# Editing an antibody Fv against Chlamydomonadales profilin

Target profilin: MSWDEYITSNLMAPVDANGSTLSSAAILGLDGSVWAKSSGFPAFTPEEFEKVMAAMADPAITAAFFSGAKYMKVTSDETVLRCRKDKIGFIARKTNTAIVMGFYEDPPVSGQMCNRVVEALGDYLEHQGY

Starting Fv, with heavy (HC) and light (LC) chains each numbered sequentially: VH: QVQLVQSGAEVKKPGASVKVSCKGSGYNIANYAVHWVRQAPGQRLEWIGEIDYGLDHIRYNQKFKGRVTLTVDISASTAYMELSSLRSEDTAVYYCARDGGAGIKLDIWGQGTLVTVSS VL: DVVMTQSPLSLPVTPGEPASISCRSSQSVLYGNVYTYLNWYLQKPGQSPQLLIYGVSRRASGVPDRFSGSGSGTDFTLKISRVEAEDVGVYYCMQSVEVPPTFGQGTKVEIK

Folding the sequences together gives this model.
Amino acid sequence: MSWDEYITSNLMAPVDANGSTLSSAAILGLDGSVWAKSSGFPAFTPEEFEKVMAAMADPAITAAFFSGAKYMKVTSDETVLRCRKDKIGFIARKTNTAIVMGFYEDPPVSGQMCNRVVEALGDYLEHQGY
Amino acid sequence: QVQLVQSGAEVKKPGASVKVSCKGSGYNIANYAVHWVRQAPGQRLEWIGEIDYGLDHIRYNQKFKGRVTLTVDISASTAYMELSSLRSEDTAVYYCARDGGAGIKLDIWGQGTLVTVSS
Amino acid sequence: DVVMTQSPLSLPVTPGEPASISCRSSQSVLYGNVYTYLNWYLQKPGQSPQLLIYGVSRRASGVPDRFSGSGSGTDFTLKISRVEAEDVGVYYCMQSVEVPPTFGQGTKVEIK
Repeated sequence: MSWDEYITSNLMAPVDANGSTLSSAAILGLDGSVWAKSSGFPAFTPEEFEKVMAAMADPAITAAFFSGAKYMKVTSDETVLRCRKDKIGFIARKTNTAIVMGFYEDPPVSGQMCNRVVEALGDYLEHQGY
Repeated sequence: QVQLVQSGAEVKKPGASVKVSCKGSGYNIANYAVHWVRQAPGQRLEWIGEIDYGLDHIRYNQKFKGRVTLTVDISASTAYMELSSLRSEDTAVYYCARDGGAGIKLDIWGQGTLVTVSS
Repeated sequence: DVVMTQSPLSLPVTPGEPASISCRSSQSVLYGNVYTYLNWYLQKPGQSPQLLIYGVSRRASGVPDRFSGSGSGTDFTLKISRVEAEDVGVYYCMQSVEVPPTFGQGTKVEIK
């Protein structure tokens, strides 16, 4: 997929004055296909992707799995899932056509920093009709 | 060797239609949005619309709504722009351009197609 | 539509000297407090436009480092540190936050 520039320009850009970045990022299709990703983005299975989508949609689901690791849900709504395992977390933002996803490690990158970057790109893509 | 090559210049009468082609080579046209931009003599660049074939996504500048149609023929690696009900003020060079991502980053442009509308 | 206003519209320069082009948008092109969707294009005489700068300050592939972009919110600047003969042409800023994406009037840079 041709979406690599969004990874480098929007998601993996420095988030603070020290030059800290997200650990990894991806843009996925709603079917779990990888449109673009950073080199360190964790491998995942179709079942793990389905669990991320389910955890976003269903308030009763408290966890998601990604690359063999269990992440506890911090918050979710129709378009966003925020999960954490100890110092590492991820944010997934769903648009009409895609999911923007970022992983962070705190320190140095907080969930708030990751969320700002991920949601801003997701909101922009949705504003552009994606 | 990524390039966009457009069809040749056209002379049309008012009320006619024109269809400009834009053939992509060196990349898979289905993986990138194609934008259309025109420039009337001595005027600024003006966005017409975009088509992202792979996502079935099309947007038009409202100024051209009802008169412009964007399509892609994947087997020919070619995007098309058709503009109908031509007027003299539609005389312009029409460009296609590839969206490289990162917020409509038009990184590859066709050579332009002059469309002249005269009575 | 977001109105992009450039100044000056005509910029005669002496080779080897700096040049500066201003672009102002009628509303902020910073989206989500994260990314500014402001690009610059150069159209050389008789040619198609070419991308110079994206995201305010990021040089496109193959663009010499004498070109730099800066600014925030609604006020943006393109600078050429030392103008060369091949830099002549019309420079356009463009916003891509709102539909339609819109260009400035252009700044014609020419050797005096």

Every structure and outcome here is computed, and none rests on a measurement.

## LC S96L

The edit LC S96L, in CDR-L3, is predicted to be strongly deleterious relative to the starting design, the first incumbent. LC Ser96 hydrogen bonds through its backbone to target Tyr124. Leucine has the same backbone, yet the design finds no reliable binding mode, so the larger side chain may crowd the loop.

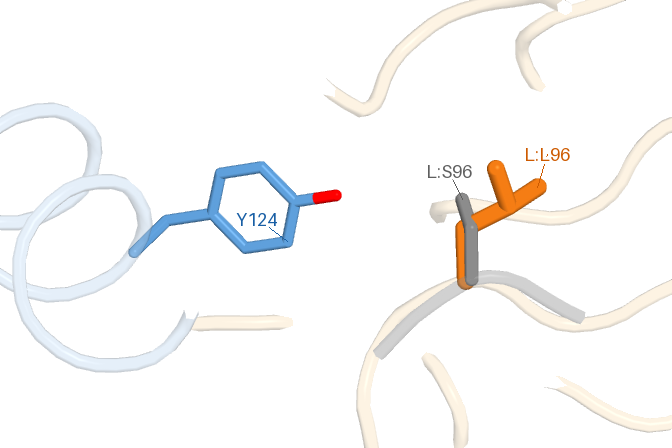
LC S96L beside target Tyr124, with the old side chain gray, the new one orange and target residues blue. Dashes in these pictures mark polar contacts in a single prediction; the text goes by what most predictions agree on, which may be fewer bonds.

## HC A30L and HC D56E

Together, HC A30L in CDR-H1 and HC D56E in CDR-H2 are predicted to be beneficial, and this design becomes the incumbent. Neither position touches profilin consistently, before or after. The contacts therefore leave the gain unexplained, and neither edit can be credited alone.

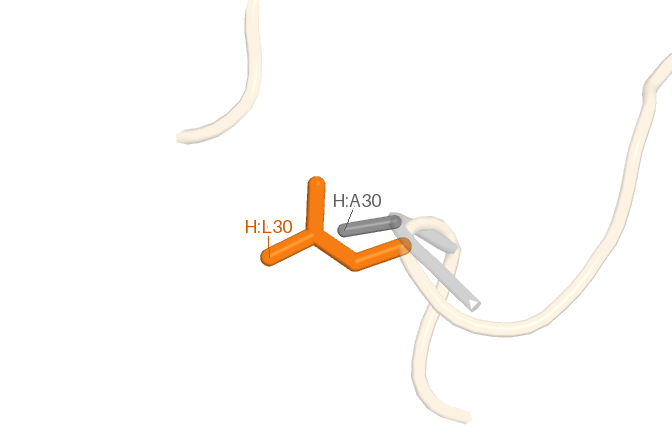
HC A30L, with no target residue near enough to be drawn.

## LC Y37I

In CDR-L1, LC Y37I is predicted to weaken binding greatly. LC Tyr37 hydrogen bonds to target Asn10 and lies against target Tyr124. Isoleucine has neither the hydroxyl nor the reach of the ring, which may be why no convincing complex emerges.

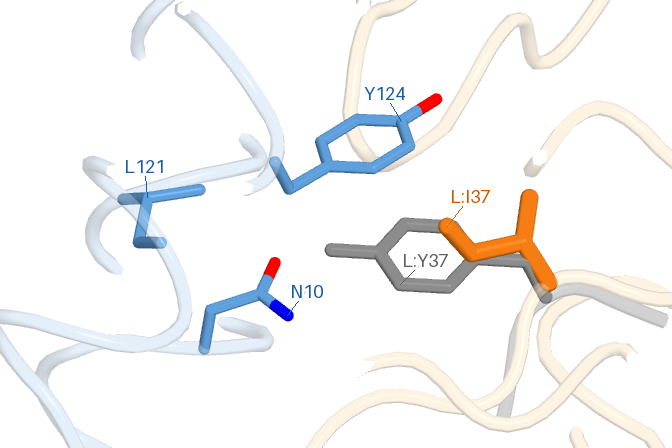
LC Y37I with target Asn10, Leu121 and Tyr124.

## HC I104V and LC V97L

Pairing HC I104V with LC V97L is predicted to be highly deleterious. In the incumbent, HC Ile104 of CDR-H3 only grazes target Tyr6, Tyr124 and Gln128, while the backbone of LC Val97 in CDR-L3 hydrogen bonds to target His127 and Gln128. Both edits preserve hydrophobic character, but the Fv can no longer be placed with confidence. Either change of shape could be responsible.

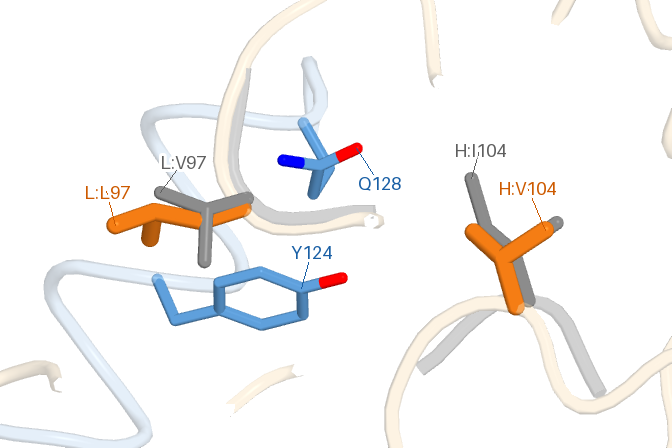
LC V97L and HC I104V with target Tyr124 and Gln128.

## LC G32L

LC G32L is predicted to weaken binding severely. This CDR-L1 glycine sits at the edge of contact with target Arg116 and Ala120, and with leucine the docking becomes uncertain. The loop may lack room for a side chain beside this helix, or need a backbone conformation that favors glycine.

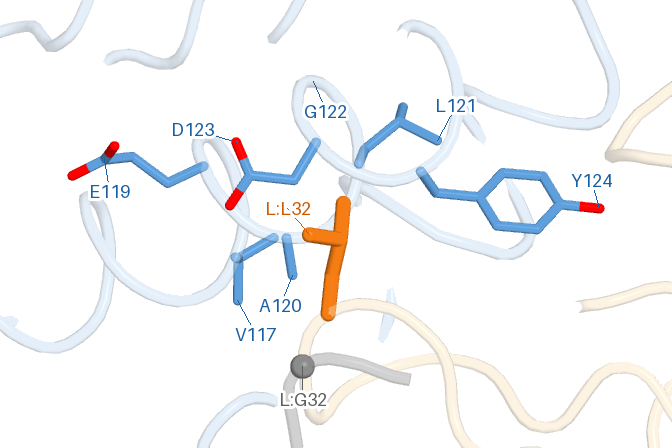
LC G32L laid onto the incumbent's pose, with target residues including Val117, Ala120 and Asp123.

## HC I104T

The CDR-H3 edit HC I104T is predicted to be strongly deleterious. Threonine still brushes target Tyr6 and Tyr124, but loses isoleucine's marginal contact with target Gln128. So small a difference hardly explains the result; the larger, nonpolar isoleucine may help support the loop itself.

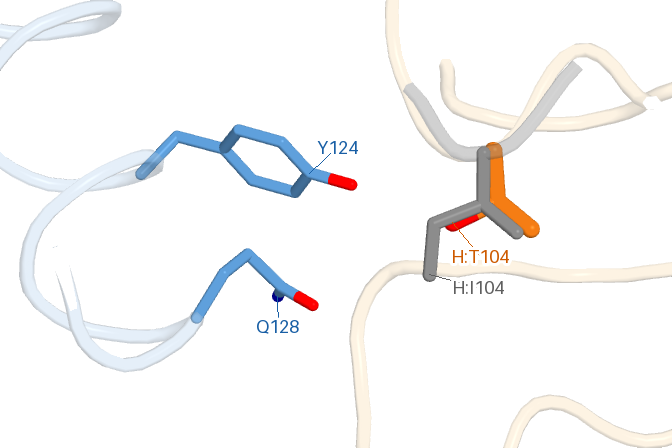
HC I104T with target Tyr124 and Gln128.

## LC V34I

With LC V34I in CDR-L1, binding is predicted to weaken sharply. LC Val34 rests against target Arg116, Val117 and Ala120, whereas the isoleucine design has no dependable pose. The fit against this helix may be too close to admit even one more carbon.

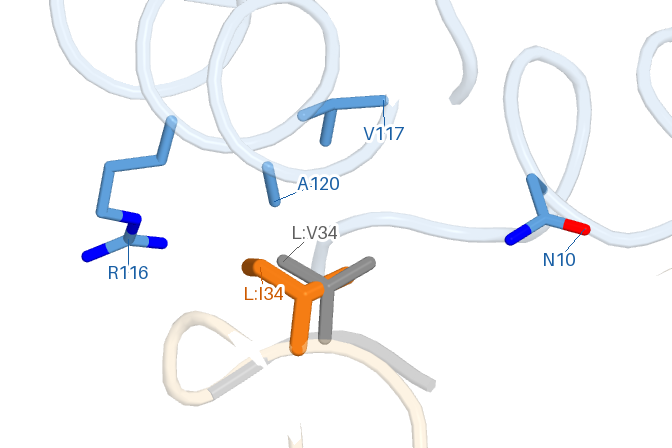
LC V34I with target Asn10, Arg116, Val117 and Ala120.

## HC N31S

HC N31S, in CDR-H1, is predicted to be deleterious. Serine keeps the backbone hydrogen bond to target Ser2 but gives up asparagine's packing against target Met1. The shorter side chain plausibly covers less of profilin's N-terminus.

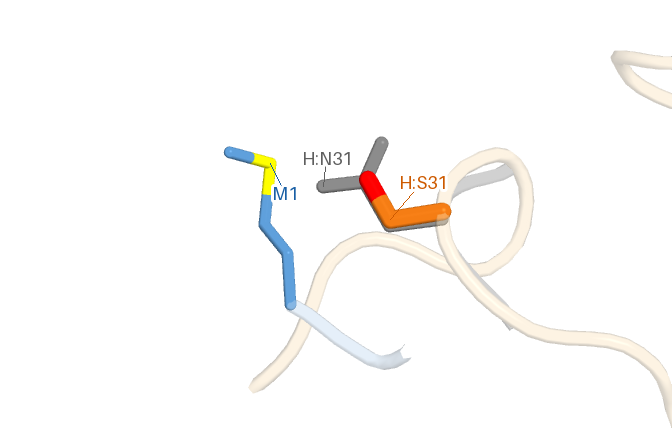
HC N31S with target Met1.

## HC A102R and LC S96A

The design combining HC A102R and LC S96A is predicted to bind far more weakly than the incumbent. HC Ala102, in CDR-H3, contacts target Glu5, and the LC Ser96 backbone bonds to target Tyr124. Arginine might seem a natural partner for the glutamate, but no trustworthy pose results. Its bulk, the loss of the serine hydroxyl, or both could be the cause.

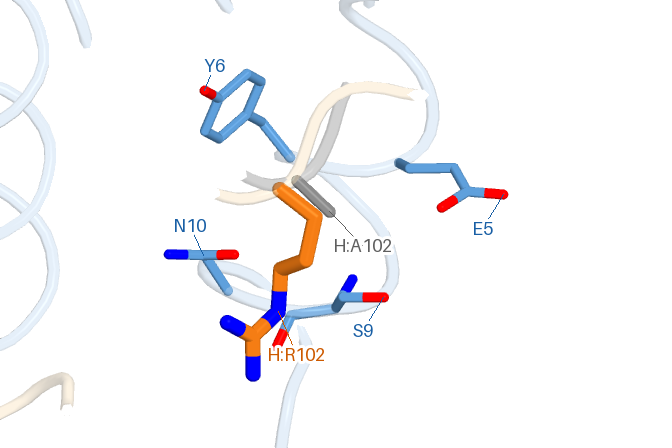
HC A102R with target Glu5, Tyr6, Ser9 and Asn10.

## HC K105R

In CDR-H3, HC K105R is predicted to strengthen binding greatly, and it joins HC A30L and HC D56E in the incumbent. Like lysine, arginine lies against target Glu5 and forms a salt bridge with it. In addition, the framework residue LC Tyr54 now packs against that glutamate and hydrogen bonds to it. The broad, planar guanidinium group may hold the carboxylate where both chains can engage it.

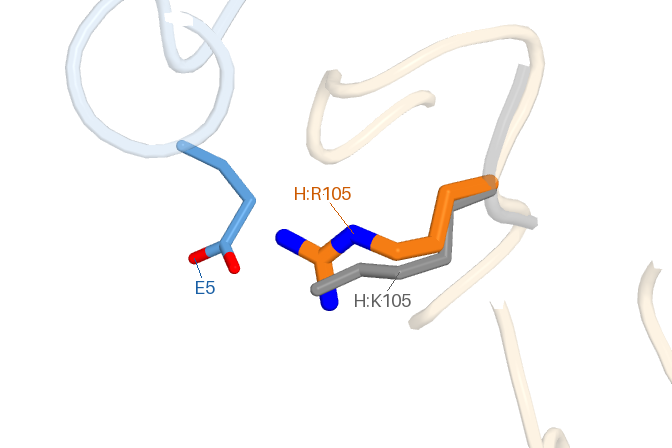
HC K105R with target Glu5.

## HC H57Y

The CDR-H2 edit HC H57Y is predicted to be highly deleterious. HC His57 nestles against Gly129 and Tyr130 at profilin's C-terminus. With tyrosine, the Fv docks differently, and the new ring meets target Ser110 and Gln112 instead. This suggests that the original site accommodates the larger ring poorly.

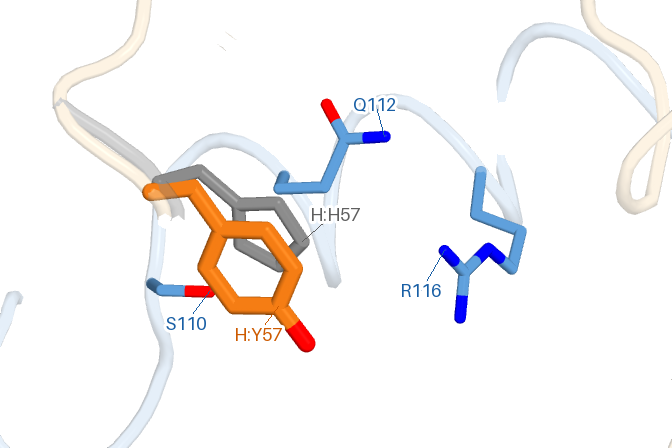
HC H57Y with target Ser110, Gln112 and Arg116, the incumbent laid onto this design's pose.

## HC D99F and HC A102Y

Made together in CDR-H3, HC D99F and HC A102Y are predicted to weaken binding greatly. HC Asp99 scarcely reaches target Ser2, whereas phenylalanine packs against both Ser2 and Tyr6. At HC position 102, tyrosine trades alanine's contact with target Glu5 for target Ser9 and Asn10.

Elsewhere, HC His57 gains a hydrogen bond to target Tyr130, and LC Tyr31 and Tyr35 gain bonds to the backbones of target Asp123 and Asn10, respectively. However, target Tyr130 loses its bond with HC Asp52 and its packing with HC Leu55, and LC Tyr35 leaves target Ser9. The added rings seem to win contacts by disturbing a better arrangement, though their separate effects are unknown.

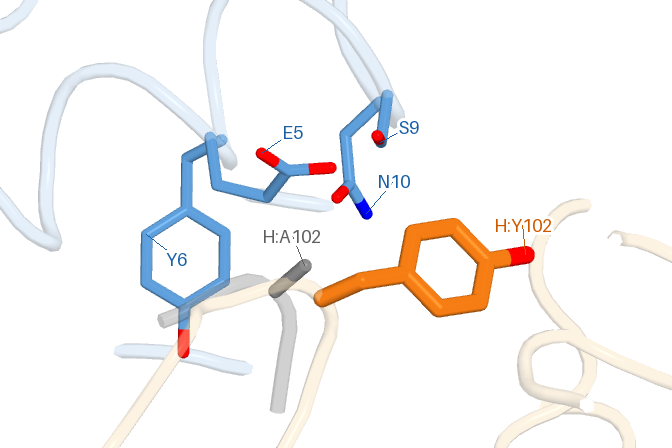
HC A102Y with target Glu5, Tyr6, Ser9 and Asn10.

## HC R105H and LC Y35L

HC R105H with LC Y35L is predicted to be deleterious. Histidine, shorter and mostly uncharged, still touches target Glu5 but forms no salt bridge. In CDR-L1, LC Tyr35 covers target Ser9 and Asn10; leucine keeps Asn10 and otherwise meets target Ala120, Leu121 and Tyr124.

LC Tyr31 gains a bond to the target Asp123 backbone, and LC Tyr37 gains packing against target Asn10. Meanwhile, LC Val34 parts from target Val117, and LC Val97 loses its backbone bonds to target His127 and Gln128. The missing salt bridge is a plausible cost, but cannot be separated from these shifts.

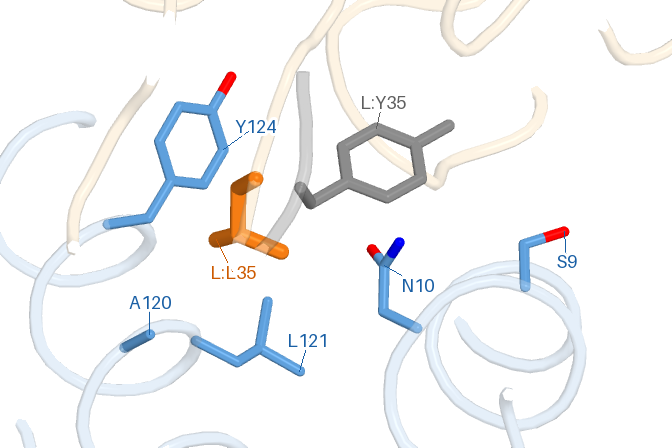
LC Y35L with target Ser9, Asn10, Ala120, Leu121 and Tyr124.

## HC N31W

For HC N31W, the prediction is much weaker binding. In the present incumbent, HC Asn31 only skims target Met1 and Ser2. Tryptophan instead contacts target Thr75 in a different binding orientation. Since serine also fares worse, the position may prefer asparagine's intermediate size and polar amide.

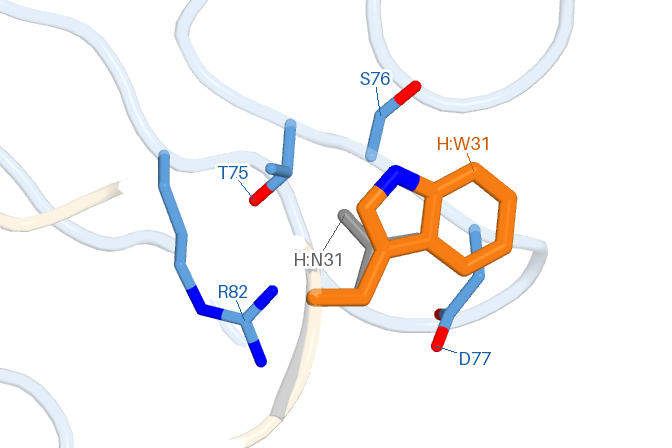
HC N31W with target Thr75, Ser76, Asp77 and Arg82, the incumbent laid onto this design's pose.

## The design with HC A30L, D56E and K105R

The best design carries HC A30L, D56E and K105R. It is predicted to bind far better than the starting Fv, and its interface is modelled with confidence.

Final sequence: VH: QVQLVQSGAEVKKPGASVKVSCKGSGYNILNYAVHWVRQAPGQRLEWIGEIDYGLEHIRYNQKFKGRVTLTVDISASTAYMELSSLRSEDTAVYYCARDGGAGIRLDIWGQGTLVTVSS VL: DVVMTQSPLSLPVTPGEPASISCRSSQSVLYGNVYTYLNWYLQKPGQSPQLLIYGVSRRASGVPDRFSGSGSGTDFTLKISRVEAEDVGVYYCMQSVEVPPTFGQGTKVEIK

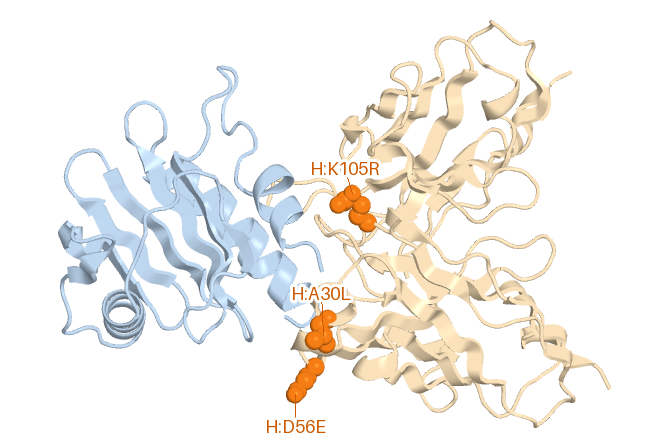
The whole complex, with profilin pale blue, the Fv pale orange, and the HC A30L, D56E and K105R side chains as orange spheres.

## What profilin wants from a binder

The predictions favor a binder that spans profilin's terminal helices and its C-terminal tail. At target Glu5, they prefer arginine at HC 105, assisted by LC Tyr54. Tyrosines at LC 31, 35 and 37 cover the helices with broad rings, and a compact valine at LC 34 fits beside target Ala120. At the tail, HC Leu55 and His57 supply packing, while polar HC Asp52 and Arg59 hydrogen bond to target Tyr130 and Gln128, respectively. The backbone of LC 96 and 97 engages target Tyr124, His127 and Gln128.

The predictions also favor keeping LC Gly32, HC Asn31 and HC Ile104 despite their light contacts, and the pair HC Leu30 and Glu56 despite its lack of steady ones. They argue against replacing LC Tyr37 with an aliphatic residue, and against added bulk at LC 32, 34 and 96 or HC 31 and 57. Large side chains at HC 99 and 102 also look unfavorable, although that evidence comes only from paired edits.